# Replacements in a minibinder against a Mut7-C RNase domain protein

The target was a Mut7-C RNase domain-containing protein from a Thermoprotei archaeon.

Target sequence: MKEAKFIVDAMLGSLARWLRILGVDTLYPRDYSDEELIMLARREKRVIITRDKKLAEIARRQGIEVFLLDTCNIKQALLRVCRRYEIPLSIEPNRTRCPLCNEKLVVVKKPEELLTTWAPPVQADEYWVCPRCRHVYWRGKHFRTMLKVLDELKRFSKA

Starting minibinder sequence: NDEEFKKAKKLIKLYISRLKDLAKDKKKVEKEGFKTAIKSIILATNAQIAAKGMPPEQAKEVRKLIKELIKEIDRMYALLKELEAQ

The two are predicted to dock like this:
Amino acid sequence: MKEAKFIVDAMLGSLARWLRILGVDTLYPRDYSDEELIMLARREKRVIITRDKKLAEIARRQGIEVFLLDTCNIKQALLRVCRRYEIPLSIEPNRTRCPLCNEKLVVVKKPEELLTTWAPPVQADEYWVCPRCRHVYWRGKHFRTMLKVLDELKRFSKA
Amino acid sequence: NDEEFKKAKKLIKLYISRLKDLAKDKKKVEKEGFKTAIKSIILATNAQIAAKGMPPEQAKEVRKLIKELIKEIDRMYALLKELEAQ
Repeated sequence: MKEAKFIVDAMLGSLARWLRILGVDTLYPRDYSDEELIMLARREKRVIITRDKKLAEIARRQGIEVFLLDTCNIKQALLRVCRRYEIPLSIEPNRTRCPLCNEKLVVVKKPEELLTTWAPPVQADEYWVCPRCRHVYWRGKHFRTMLKVLDELKRFSKA
Repeated sequence: NDEEFKKAKKLIKLYISRLKDLAKDKKKVEKEGFKTAIKSIILATNAQIAAKGMPPEQAKEVRKLIKELIKEIDRMYALLKELEAQ
């Protein structure tokens, strides 16, 4: 089954970043009008995620799938979207997207020069690199914090 | 400390030189360009973090070298994009 793709409106940046971390293709255009969001969603066959009831009504009249959020709580929003679209609450290196720009990350082992020549401050066996925006991620304290959030969400979904 | 500063500087200069050398030859870019650029990004990130713990003068020198490394990474990406267009 083809995985759902999203476009989120300007007020949902944290949600977009989480969906990208979970490996979901998610656009977050900050300067688009409602009309531009709808046009992009149609062209790329994306689900619009929004709290704006007016946008949801207009987009649905034009045949666009909309997920309308009724909460400001980012954890609840993430849980509801992931449940609705069957998105696993797991971070997988081969699926994860850059939370900043949506580009698929490249997973590479630590270069040998960083093992033998210089002992760098990042203590990681592998790096997750965004080739577009040049951000680098790894399995460190921030990653463990994200795993705790995901574990919390999994417990709520079982209730 | 002075040893970390010297090692970081030496390694950054090495990768700047590698990227410049690769850029001279279209076949080398195609074969090694992407991999070397990715390694250079990892080096740049580690060097940025390391600079935060260095004395101001050393941090300034390292950051200057990091800026040069980033320029060469961007040049390599431009060359790789040209090869895809052919």

All structures and effects described here were computed, and none has been confirmed by experiment.

1. With tyrosine 15 changed to phenylalanine and lysine 39 to glycine, the binder was predicted to hold the target less firmly than the starting design, which remained the template for further mutants. In the binder's first helix, Tyr15 had hydrogen bonded to the target's Glu113, while Lys39 in the second helix had rested against target Pro111. The new residues only brushed the target's Leu114 and Leu115. Phenylalanine lacks the hydroxyl for that bond, and glycine has no side chain and tends to loosen a helix, so either could have contributed.

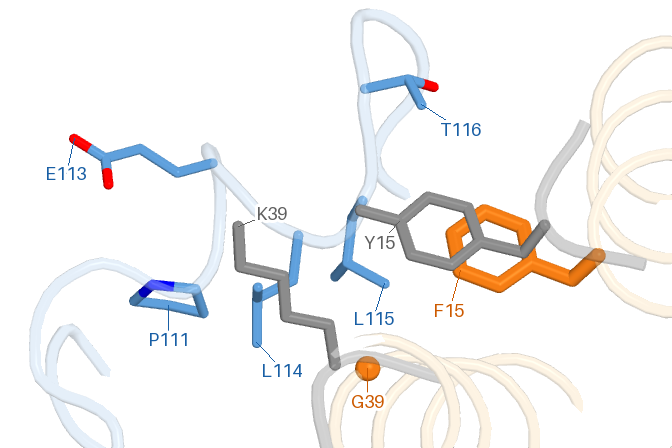
Tyrosine 15 to phenylalanine and lysine 39 to glycine, with old side chains in gray, new in orange, and target residues including Pro111 and Glu113 in blue. These views use one predicted model apiece and draw its polar contacts as dashes; the text goes by what most predictions agree on, which may be fewer bonds.

2. Introduced into the template, leucine 11 to alanine, isoleucine 38 to valine and aspartate 74 to methionine produced a large loss in predicted binding. Leu11 had lain against the target's Glu113 and Trp118, and Ile38 against its Val108, Val129 and Pro131. From the binder's third helix, Asp74 had formed a salt bridge with target Arg134. The mutant could not be placed reliably on the target, but shrinking hydrophobic side chains while removing a charge pair plausibly weakened several parts of the interface at once.

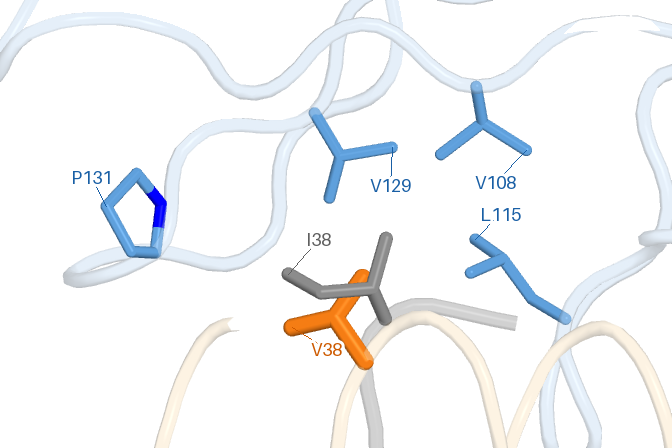
Isoleucine 38 to valine, with target Val108, Val129 and Pro131.

3. In the model, leucine 11 to asparagine appeared to compromise binding severely. Where leucine had fitted against the target's Glu113 and Trp118, asparagine only grazed Thr117 and Trp118. Other contacts shifted, and a new salt bridge between binder Lys39 and target Glu113 did not make up the difference. Because this replacement came alone, it suggested that position 11 needed a hydrophobic side chain beside the tryptophan ring.

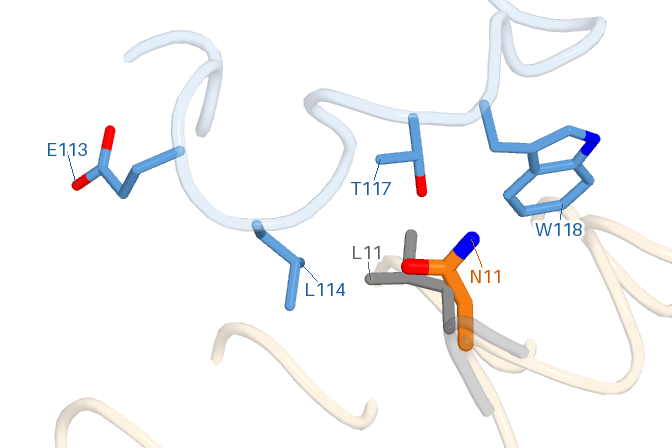
Leucine 11 to asparagine, with target Glu113, Thr117 and Trp118.

4. With phenylalanine 34 changed to leucine and leucine 43 to valine, the binder was expected to hold the target about as firmly, and the template was kept. Phe34 had covered the target's Val106 and Pro131, and Leu43 had met its Trp118. Both smaller side chains made only glancing contact. Meanwhile, binder Ile38 reached target Val106 and binder Ala47 reached target Trp118, so neighbors may have taken up the slack.

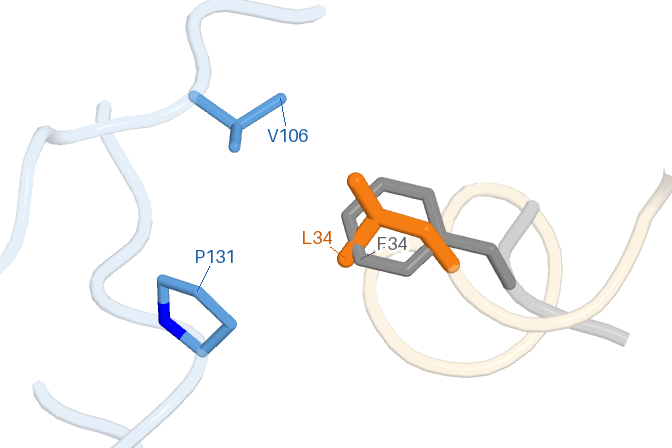
Phenylalanine 34 to leucine, with target Val106 and Pro131.

5. Changing lysine 7 to tyrosine and alanine 50 to valine produced a loss in computed binding. Tyr7 kept the lysine's contact with target Trp118 and added a hydrogen bond to the backbone of target Glu113. Val50 also stayed against Trp118 but gave up the alanine's contact with target Pro121. Elsewhere, binder Leu11 came away from Trp118, hinting that the bulkier residues disturbed the fit around that ring, though neither was tested alone.

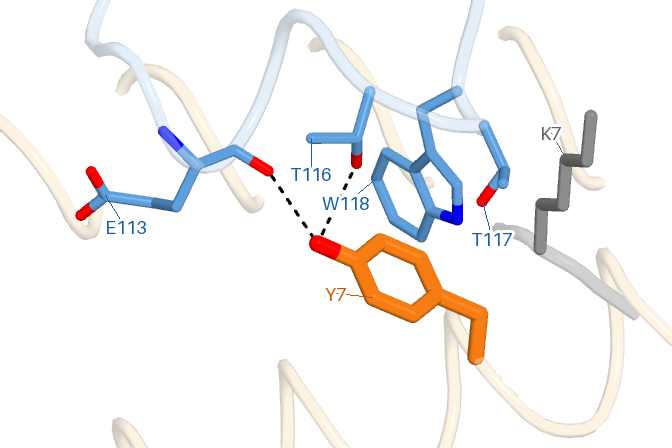
Lysine 7 to tyrosine, with target Glu113 and Trp118.

6. Isoleucine 42 to tyrosine appeared to compromise predicted binding badly. Ile42 had sat midway along the second helix, nestled among the target's Pro111, Tyr127 and Val129. No trustworthy arrangement of the complex emerged for the mutant, so its contacts could not be read. A long aromatic ring tipped with a hydroxyl was probably too much for a site that had accommodated a compact, branched side chain.

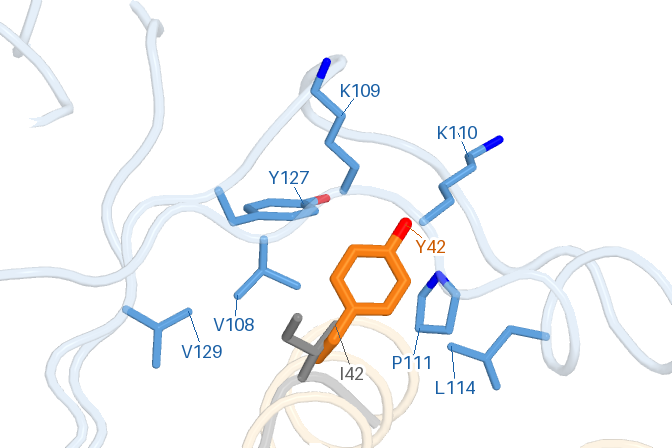
Isoleucine 42 to tyrosine, with target residues including Pro111, Tyr127 and Val129.

7. With isoleucine 38 changed to tryptophan and asparagine 46 to glutamine, the modelled binder held the target far less firmly. Asn46 had lain along the target loop from Trp118 to Val122, hydrogen bonding to the backbone of Val122 and to target Tyr127. The mutant's position on the target was uncertain. Tryptophan may have crowded the valine-rich surface under Ile38, or the longer glutamine may have misplaced its amide, and the two effects could not be separated.

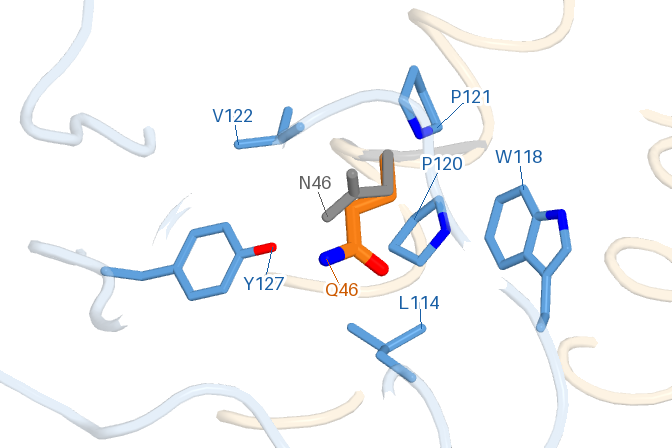
Asparagine 46 to glutamine, laid onto the template's pose, with target Trp118, Val122 and Tyr127.

8. Introduced together, asparagine 46 to methionine and alanine 47 to valine produced a gain in predicted binding, and this mutant became the template. Met46 gave up the asparagine's hydrogen bonds and settled among the target's Trp118, Pro120, Val122, Tyr127 and Trp138. Val47 pressed against target Trp118, which alanine had hardly reached. These aromatic and aliphatic surroundings seemed to favor hydrophobic packing over a polar amide, although the credit belonged to the pair.

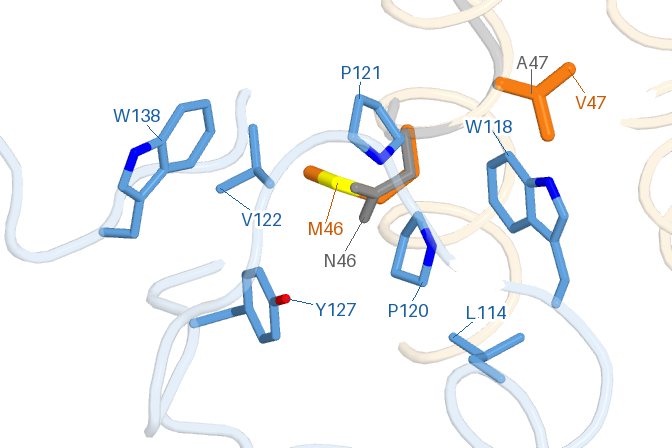
Asparagine 46 to methionine and alanine 47 to valine, with target Trp118, Tyr127 and Trp138.

9. Phenylalanine 34 to alanine appeared neutral in the prediction and was not carried forward. In the current template, the phenylalanine had leaned on target Val106, whereas alanine made no lasting contact with the target. That a whole ring could go at so little cost suggested this end of the second helix was peripheral, in keeping with the earlier mutant that had leucine there.

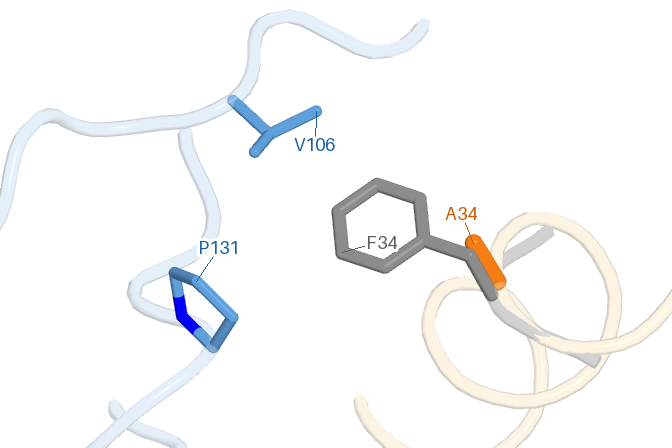
Phenylalanine 34 to alanine, with target Val106 and Pro131.

10. With isoleucine 49 changed to methionine, the binder was predicted to hold the target about as firmly, so isoleucine stayed. Ile49 had touched the target's Pro121, and methionine extended to its Val122 and Trp138 as well. The added contacts did not explain the flat result, though the cost of ordering a more flexible side chain may have offset them.

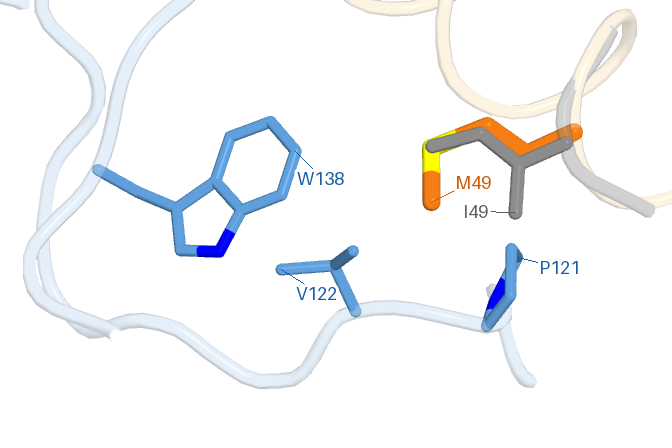
Isoleucine 49 to methionine, with target Pro121, Val122 and Trp138.

11. Placed in the template, alanine 8 to glutamate, isoleucine 38 to valine and isoleucine 49 to valine produced a loss in modelled binding. Glu8 kept the alanine's contact with target Trp118 and added a hydrogen bond to it, but binder Lys7 lost touch with that residue. Val49 still met target Pro121. Val38 retained target Val129 while letting go of Val106 and Val108. Thinner coverage of those strands was a plausible cause, as was the new charge beside the tryptophan.

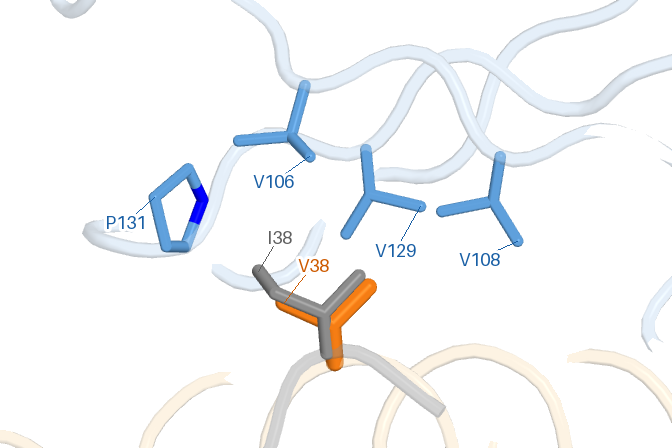
Isoleucine 38 to valine, with target Val106, Val108 and Val129.

12. Lysine 39 to leucine appeared to boost computed binding, and it joined the template. Lys39 had been forming a salt bridge with target Glu113, while leucine only skimmed the target's Val108, Pro111 and Leu114. Such light contacts did not by themselves account for the gain. Exposed salt bridges are often worth little, however, and leucine may have better suited those nonpolar neighbors while supporting the helix.

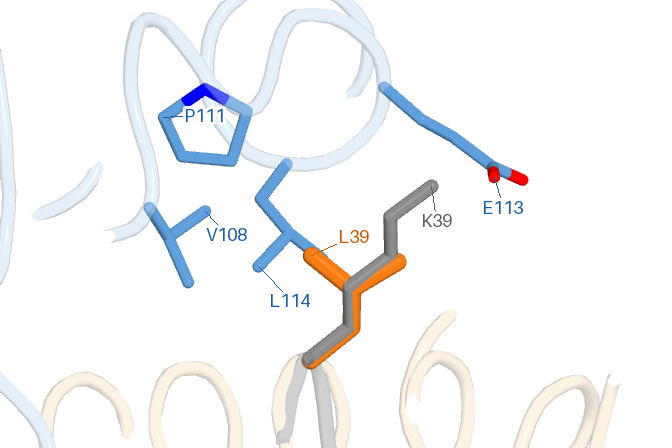
Lysine 39 to leucine, with target Val108, Pro111, Glu113 and Leu114.

13. With isoleucine 38 changed to methionine and leucine 43 to aspartate, the binder was expected to hold the target much less firmly. Ile38 had covered the target's Val106, Val129 and Pro131, and Leu43 had sat against its Leu114 and Trp118. The model found no convincing placement for the mutant. Burying a carboxylate against leucine and tryptophan would probably be costly, but methionine could also have contributed, since every mutant that altered Ile38 had fared worse.

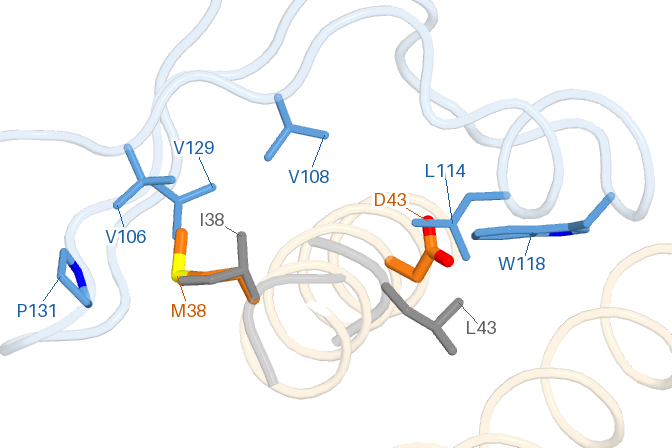
Isoleucine 38 to methionine and leucine 43 to aspartate, laid onto the template's pose, with target Leu114, Trp118 and Val129.

14. Changing glutamate 4 to alanine produced essentially no net change in predicted binding, and the template stood. Near the start of the first helix, Glu4 had contacted the target's Trp118 and Ala119, making hydrogen bonds that involved backbone atoms. Alanine kept only a faint touch on Trp118, and binder Met46 slipped off target Pro120. Polar contacts at a helix end compete with water, which may be why these proved dispensable.

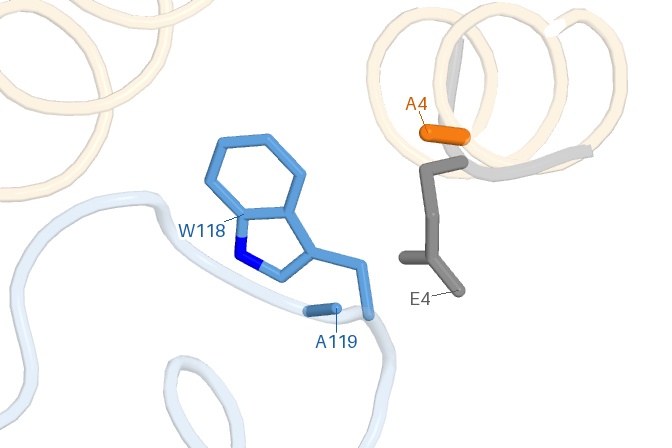
Glutamate 4 to alanine, with target Trp118 and Ala119.

15. Phenylalanine 34 to arginine, alanine 37 to glutamine and alanine 50 to glutamine together appeared to boost binding in the model, and all three were kept. Position 34 traded target Val106 for Pro131. Gln37 reached that same proline and hydrogen bonded to its backbone, where alanine had made no consistent contact. Gln50 preserved the packing against target Trp118 and Pro121 and added a hydrogen bond to the tryptophan. Binder Lys35 also gained a salt bridge with target Glu113, while binder Tyr77 lost its hydrogen bond to Pro131. The glutamines may have helped by reaching polar partners around the hydrophobic center, but no single replacement could be credited.

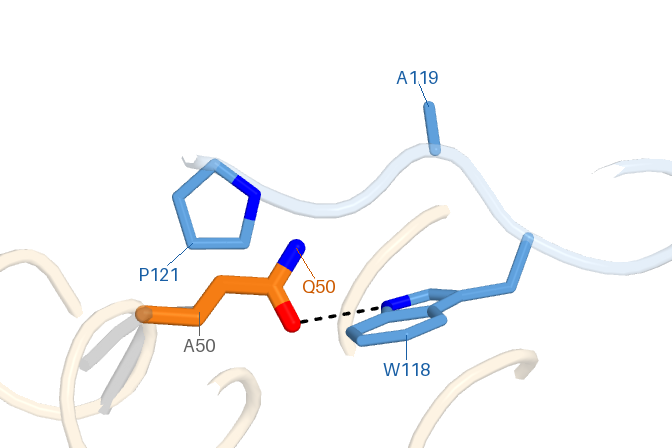
Alanine 50 to glutamine, with target Trp118, Ala119 and Pro121.

This last mutant was the best design overall, with a confidently modelled interface and far better predicted binding than the start. It carried Arg34, Gln37, Leu39, Met46, Val47 and Gln50, all in the second helix.

Final sequence: NDEEFKKAKKLIKLYISRLKDLAKDKKKVEKEGRKTQILSIILATMVQIQAKGMPPEQAKEVRKLIKELIKEIDRMYALLKELEAQ

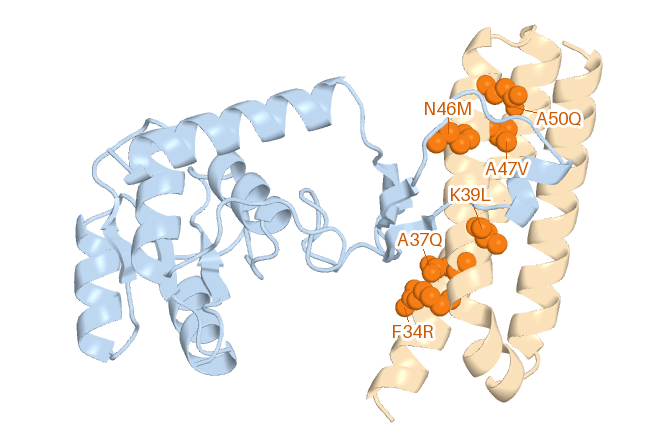
The final complex, with the target in pale blue, the binder in pale orange and the side chains that differ from the start as orange spheres.

For this target, the predictions favored a hydrophobic binder face spanning two neighboring regions. Around the target's Leu114 and Trp118, that meant binder Leu11, Leu43 and Val47, with Met46 reaching toward target Tyr127 and Trp138. Over the target strands around Val129, it meant medium-sized branched side chains, namely binder Ile38, Ile41 and Ile42. Single replacements gave the clearest support for leucine at positions 11 and 39 and isoleucine at 42.

Around that face, the favored design placed polar groups within reach of partners. The binder's Gln37 met the target's Pro131 backbone, its Gln50 met Trp118, its Tyr15 and Lys35 met Glu113, and its Asp74 met Arg134. Binder positions 4 and 34 were forgiving, and 49 accepted methionine. The predictions argued against a small polar residue at 11 or a large aromatic at 42. Less directly, through combined replacements, they also argued against resizing Ile38, putting a charge at 43, or removing the polar groups of Tyr15 and Asp74.